# Editing a nanobody against a DUF3006 domain-containing protein

The target is a DUF3006 domain-containing protein from Alkalicoccobacillus.

Target sequence: MKKAVLDRFEDHDLAVLLIGENEKEYNVSRSILPKEVKEGSHLFVKLENDIVHSVTLDEEATKATENRIHNKMDKLREMKKMKRRSK

Starting nanobody, numbered sequentially along the chain: QVQLQESGGGLVQAGGSLRLSCAASGTTLEFLIVGWYRQAPGKERELVASIFPDGNAKYADSVKGRFTISRDNAKNTVYLQMNSLKPEDTAVYYCAVGNSPSYRSGRYFAYWGQGTQVTVSS

The two are predicted to dock like this:
């Protein structure tokens, strides 16, 4: 299994995944995706010979990314970027 | 391992019809973009028709209205129905499948069949 991210949806019932460390783009049918996916979802993919055979949701990585974005927005709202500080 | 097997080629008179088949193993064609290409002697390979997972099809201008691509999901097979054949349609026809983002280039298709010859006599 390799790690991937759902980058975007496209025409013809397709979605584009970024797969692996090189973030190579692959089109897959939306029909093989977990029902709850959205752009930015983290995924596990079975990739063999440049064909994606199965996709499952990486719920923990997806949740962790959402938490990181939320935390960055909180820090920006507090206007503390410049104070990083040194303690 | 993904394998594609074309069949249905042959010799036919101008104005005639043929149906090409592309049967697959090791993958499910319903979930892939499937294309038919052809290559005439001394010419570059050209995309003739493609079918997408949603069932939508696209055709080269030279075959629109004469060729129809279709898919039988139960048989894991894609067809190219070729009607009103012309001598200019003479070529080796290949089916191909892939998941890459560029469906207009050869890199788009990861696997290719061996090809089947279509010869249209006048």

All structures and outcomes here are computed rather than measured, so any effect on binding is a prediction that may be mistaken.

## Trial 1

Q: What does F31V do in the binder's CDR1?

A: It is predicted to be neutral, and the starting design remains the incumbent. Binder F31 lies against target S29 and the helical residues S31 and I32. Valine gives up target S31 but still reaches the other two, while binder A110 gains a contact with target I51. A small hydrophobic side chain appears to serve here about as well as an aromatic ring.

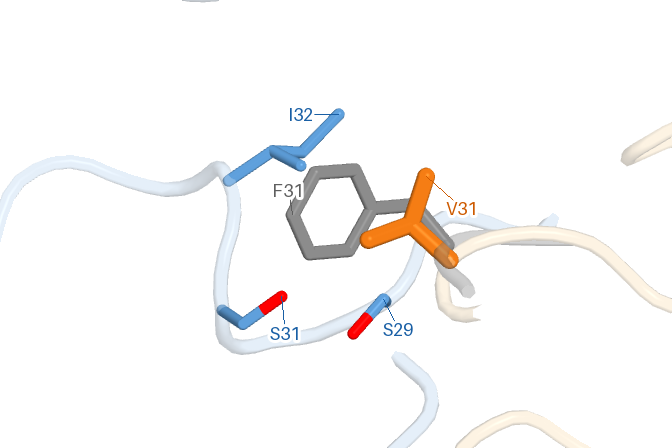
Binder edit F31V is shown with the old side chain in gray, the new one in orange, and target S29, S31 and I32 in blue. The close-ups each come from a single predicted structure, whose polar contacts are dashed; the text goes by what most predictions agree on, which may be fewer bonds.

## Trial 2

Q: How does F31V/N99Q/G106E, spanning CDR1 and CDR3, compare with the incumbent?

A: It ranks better, and all three edits are carried forward. Binder N99 rests against target Y26 and hydrogen-bonds to the backbone of target V52. Glutamine keeps that bond and trades Y26 for contacts with target N27, I51 and V52, while its backbone forms a hydrogen bond with the backbone of N27. The extra methylene may let the amide reach V52 with the main chain better placed against the target's strand.

Binder V31 again loses target S31, and position 106 has no lasting contact as either glycine or glutamate. Since F31V alone is neutral, N99Q is a plausible source of the gain, but it is not tested separately.

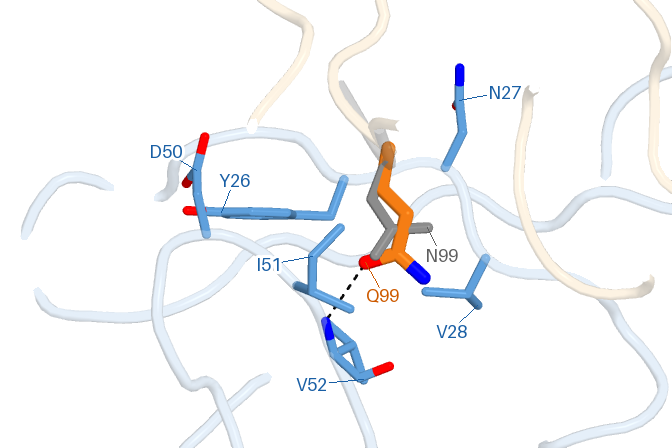
Binder edit N99Q is shown with target Y26, N27, V28, D50, I51 and V52.

## Trial 3

Q: What happens with F52V/D54G/N56S in CDR2?

A: The calculation strongly disfavors it, and the incumbent stays. Binder F52, D54 and N56 all touch H12 in a target loop, and D54 also hydrogen-bonds to it. The variant cannot be placed reliably on the target, so its contacts are unknown. Shrinking all three side chains probably dismantles the cradle around the histidine, though no single edit can be blamed.

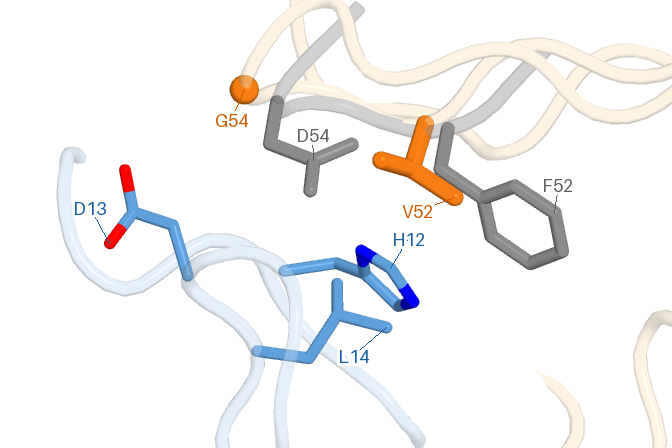
Binder edits D54G and F52V are shown with target H12, D13 and L14.

## Trial 4

Q: How does the binder fare with P53T/N56I in CDR2 together with Y111L in CDR3?

A: This combination is inferior by the score and is set aside. In the incumbent, binder P53 sits against target L14 and S29, N56 meets target H12, and Y111 hydrogen-bonds to target N49 while touching it and I51. The variant's binding position is uncertain. Threonine lacks proline's backbone constraint, and leucine has no side-chain group for hydrogen bonding. Either could matter, as could the change at 56.

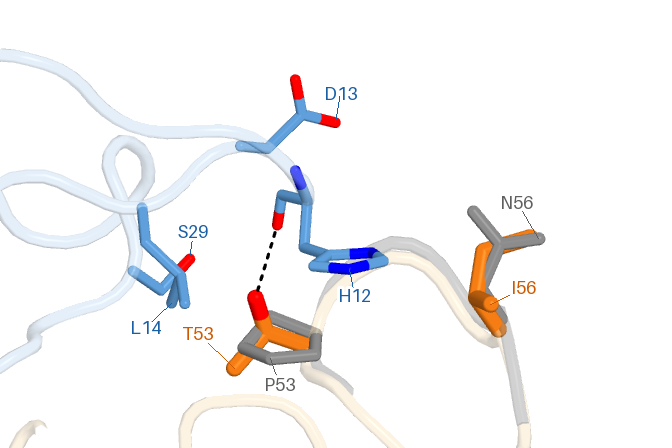
Binder edits P53T and N56I are shown with target H12, D13, L14 and S29.

## Trial 5

Q: What is the effect of S100G in CDR3?

A: The edit is predicted to be beneficial and joins the incumbent. Binder S100 only grazes target E25 and N27, whereas G100 hydrogen-bonds to N27 through its backbone. Glycine has no side chain to accommodate and allows a wider range of backbone angles, which may help the loop settle against the target's strand.

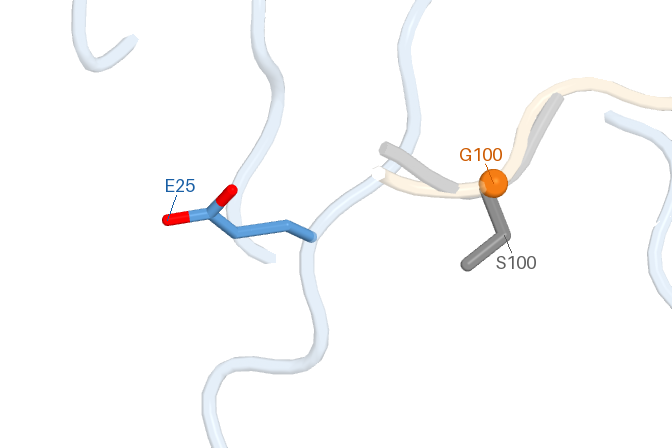
Binder edit S100G is shown with target E25.

## Trial 6

Q: Where does F52Y/Y111L, in CDR2 and CDR3, rank?

A: It ranks worse, so neither edit is kept. Binder Y52 retains phenylalanine's contact with target H12 and adds one with target L14. Binder L111, however, no longer holds on to the target, giving up the hydrogen bond to N49 and the contacts with N49 and I51. Binder L32 also parts from target I51. The losses on that side may outweigh the new contact, but a cost from the added hydroxyl at 52 cannot be excluded.

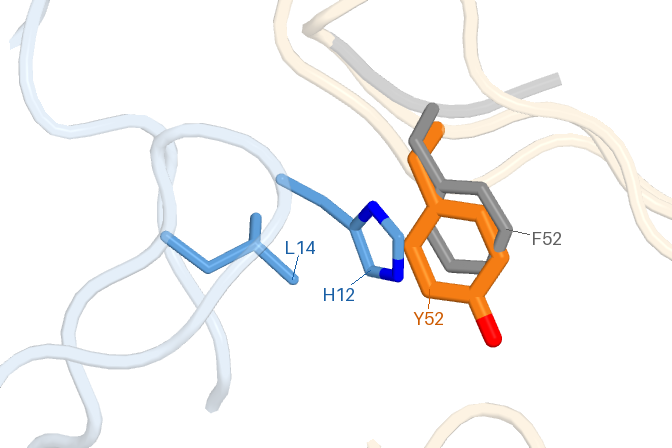
Binder edit F52Y is shown with target H12 and L14.

## Trial 7

Q: What comes of pairing N56V in CDR2 with Y111R in CDR3?

A: The pair ranks about level with the incumbent, which is retained. Binder V56 touches target H12 as asparagine does, while R111 loses target N49 and merely brushes I51. Elsewhere, binder V2 picks up target I51, binder L32 loses it, and binder D54 loses a hydrogen bond between its backbone and that of target H12.

The contacts do not readily explain why these losses cost so little. The result suggests that the tyrosine's bond to N49 is dispensable in at least some settings.

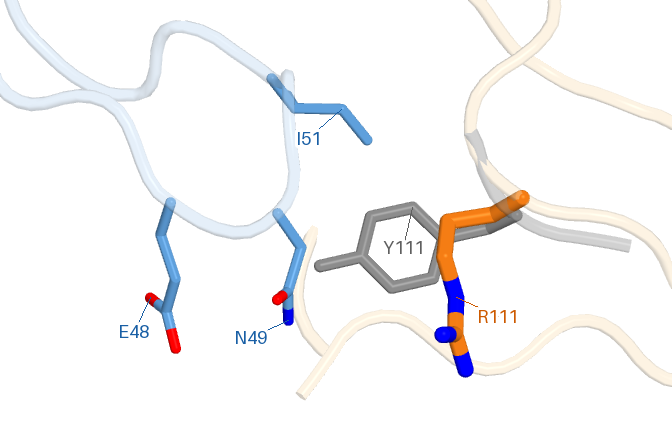
Binder edit Y111R is shown with target E48, N49 and I51.

## Trial 8

Q: How does the calculation treat V31Y/G100S, in CDR1 and CDR3?

A: It ranks far worse, and binder V31 and G100 stay. Binder Y31 touches target S29, S31 and I32, as the original phenylalanine does. S100 keeps the backbone hydrogen bond to target N27, so that bond does not require glycine and cannot fully explain its advantage.

No lost contact accounts for the drop. Undoing S100G probably contributes, and tyrosine's hydroxyl may be awkward beside the target's helix, but the two effects are not separated.

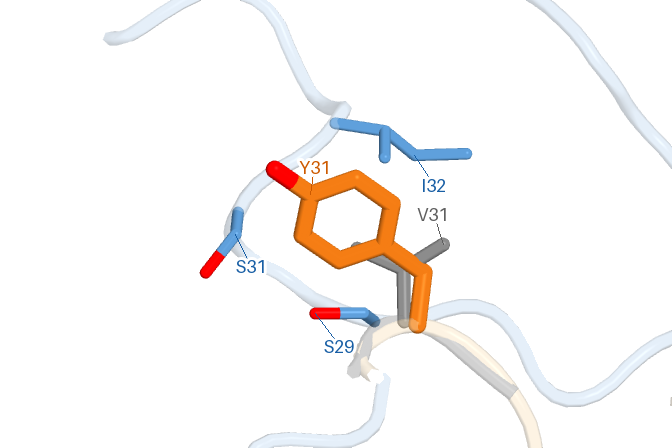
Binder edit V31Y is shown with target S29, S31 and I32.

## Trial 9

Q: What does Q99A do in CDR3?

A: This edit is predicted to be strongly deleterious and is dropped. Binder Q99 links target N27 with I51 and V52, hydrogen-bonding to the backbones of N27 and V52. With alanine, the model finds no dependable arrangement of the complex. A methyl group offers neither glutamine's reach nor its amide, and because nothing else changes, this is good evidence that the side chain anchors the modelled interface.

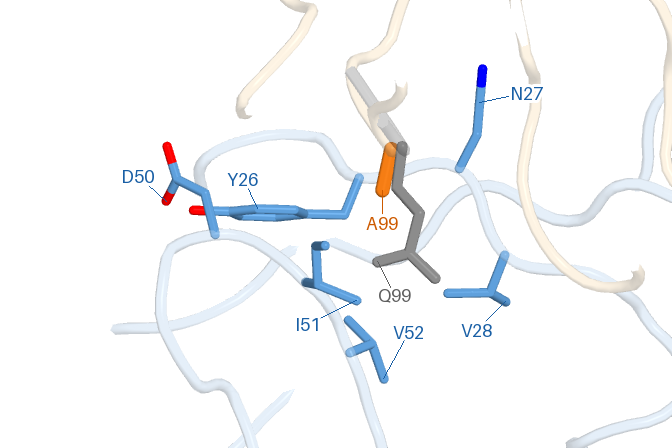
Binder edit Q99A is shown with target Y26, N27, V28, D50, I51 and V52.

## Trial 10

Q: How does A110P in CDR3 compare with the incumbent?

A: Proline is superior by the score and is carried forward. Binder A110 touches target D50 and I51, and P110 keeps both while extending to target N49. Its ring offers more nonpolar surface to this turn of the target. It also restricts the binder's backbone, which may hold CDR3 in a suitable shape.

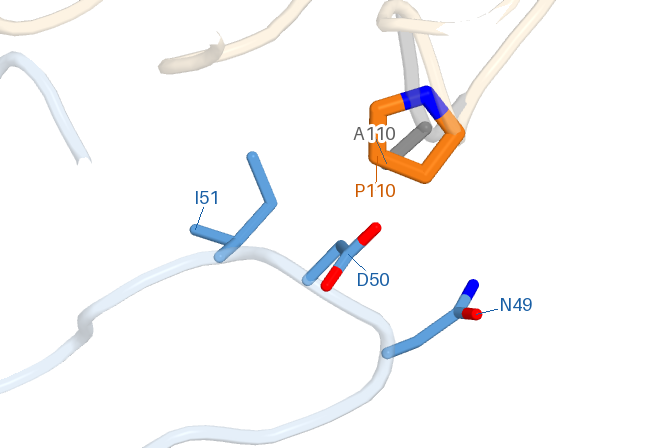
Binder edit A110P is shown with target N49, D50 and I51.

## Trial 11

Q: What happens with F52G in CDR2 and Y111W in CDR3?

A: F52G/Y111W is heavily disfavored by the calculation, leaving the incumbent unchanged. Binder F52 normally lies against target H12, and Y111 against target N49 and I51, but the variant has no trustworthy placement. Glycine removes the ring beside the histidine, while tryptophan puts a bulkier group with different hydrogen-bonding geometry at 111. Both variants that remove the ring at 52 fare very poorly, which hints at its importance, although both carry other edits.

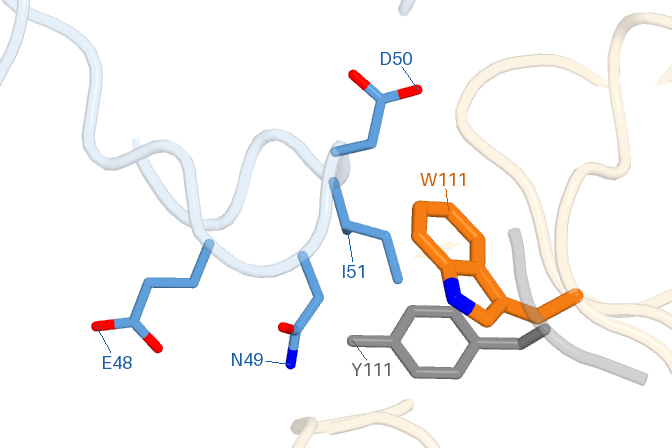
Binder edit Y111W is shown with target E48, N49, D50 and I51.

## Trial 12

Q: What is the outcome of P53F in CDR2?

A: The design is far inferior by the score, so proline stays. Binder P53 nestles against target L14 and S29, and with phenylalanine the binding mode becomes uncertain. The large ring may not fit that space, or CDR2 may depend on proline for its shape. The second explanation would also fit the poorer ranking of the variant containing P53T.

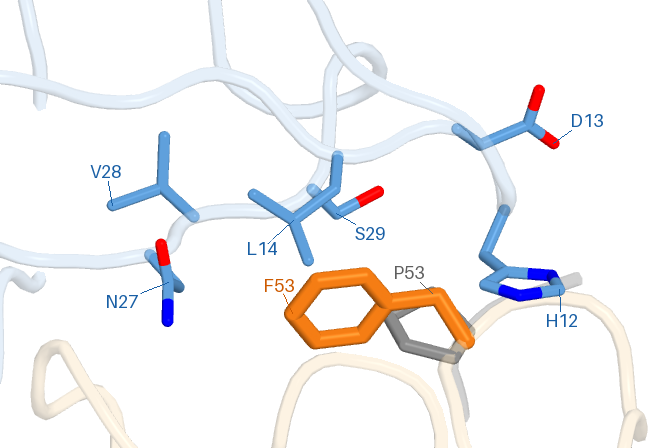
Binder edit P53F is shown with target H12, D13, L14, N27, V28 and S29.

## Trial 13

Q: How does I33M/P53Y, across CDR1 and CDR2, fare?

A: It ranks much worse and is not adopted. Binder I33 makes only glancing contact with target L14 and N27, next to where P53 meets target L14 and S29. The variant cannot be positioned with any certainty. Given the result for P53F, another aromatic residue at 53 could be enough to explain the drop, so little can be concluded about methionine at 33.

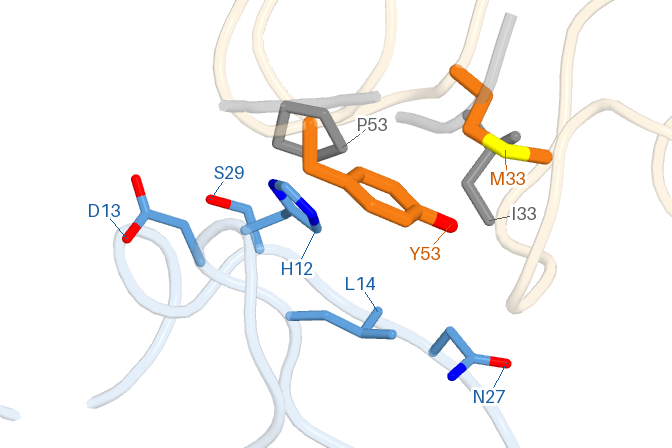
Binder edits P53Y and I33M are shown with target H12, D13, L14, N27 and S29.

## Trial 14

Q: What do R107E/F109Y do together in CDR3?

A: The calculation favors them, and both enter the incumbent. Neither binder position makes a persistent contact with the target before or after, so the contacts do not explain the gain. Reversing a charge and adding a hydroxyl could alter the loop's conformation or its electrostatics, but neither edit can be credited individually.

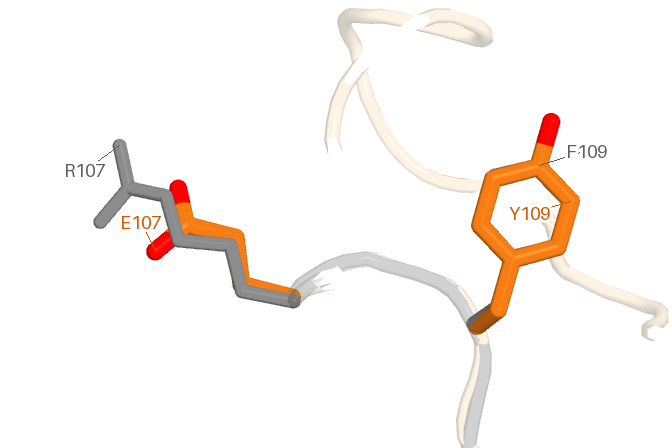
Binder edits R107E and F109Y are shown, with no target residue close enough to be drawn.

## Trial 15

Q: What is the effect of E30R in CDR1?

A: The ranking is essentially unchanged, and glutamate is kept. Binder E30 has no regular partner on the target, and arginine just skims target S31. Binder D54 meanwhile loses its contact with target D13. Position 30 seems peripheral enough to accept either charge.

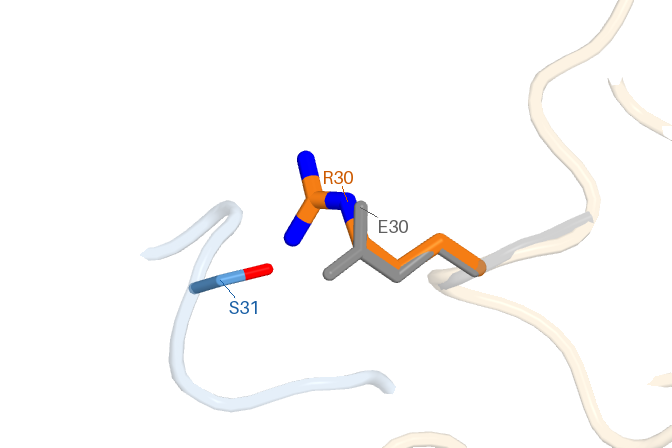
Binder edit E30R is shown with target S31.

## Trial 16

Q: What does S105T do in CDR3?

A: It is predicted to be neutral, and the incumbent stands. Neither serine nor threonine at binder position 105 engages the target consistently, so the added methyl group probably has little to act on.

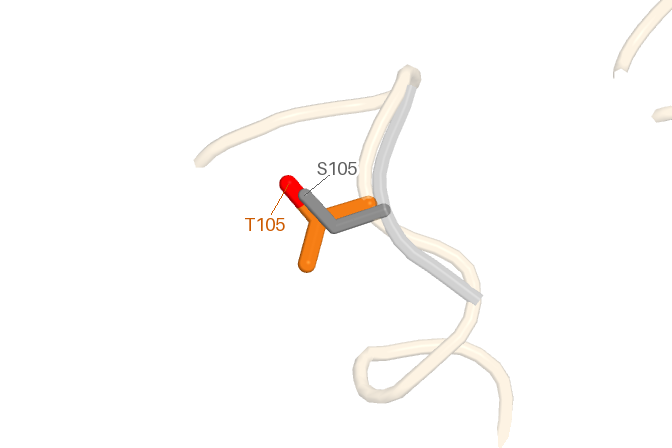
Binder edit S105T is shown, with no target residue near enough to be drawn.

## What this target wants from a binder

The best design overall comes from trial 14 and carries F31V/N99Q/S100G/G106E/R107E/F109Y/A110P. It ranks far better than the start, and its interface is predicted with confidence.

Final sequence: QVQLQESGGGLVQAGGSLRLSCAASGTTLEVLIVGWYRQAPGKERELVASIFPDGNAKYADSVKGRFTISRDNAKNTVYLQMNSLKPEDTAVYYCAVGQGPSYRSEEYYPYWGQGTQVTVSS

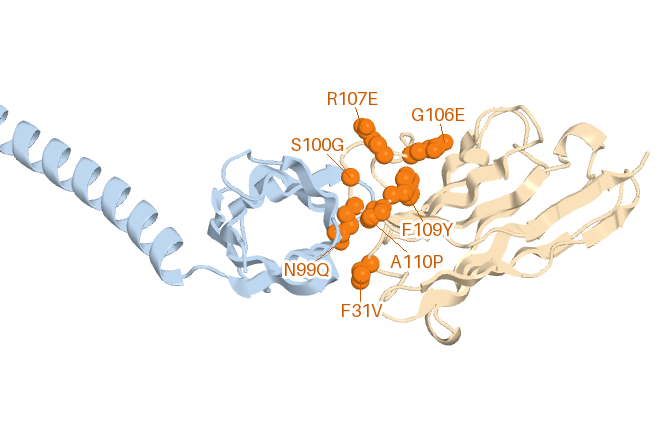
The whole final complex is shown with the target in pale blue, the binder in pale orange, and the side chains that differ from the start as orange spheres.

In CDR3, the predictions favor glutamine at binder position 99, whose amide reaches the backbone of target V52 while its main chain pairs with target N27. They also favor glycine at 100 beside N27, and proline at 110 against target N49, D50 and I51. Binder L32 and Y111 add further contact with I51. Y111 also hydrogen-bonds to N49, though a variant with arginine there ranks about the same.

In CDR2, the predictions favor enclosing target H12 with an aromatic ring at binder position 52 and a hydrogen-bonding aspartate at 54, on evidence from combined edits. Position 56 appears to accept valine as well as asparagine. Proline is preferred at 53, against target L14 and S29. In CDR1, a small hydrophobic residue at 31 suffices against target S29 and I32. Binder E107 and Y109 are favored as a pair without an evident contact, while positions 30 and 105 tolerate the edits tried.

The clearest things to avoid, according to the predictions, are cutting binder Q99 back to alanine, placing an aromatic residue at 53, and shrinking the side chains around target H12 together. Leucine or tryptophan at 111 and tyrosine at 31 also warrant caution, although they appear only alongside other edits.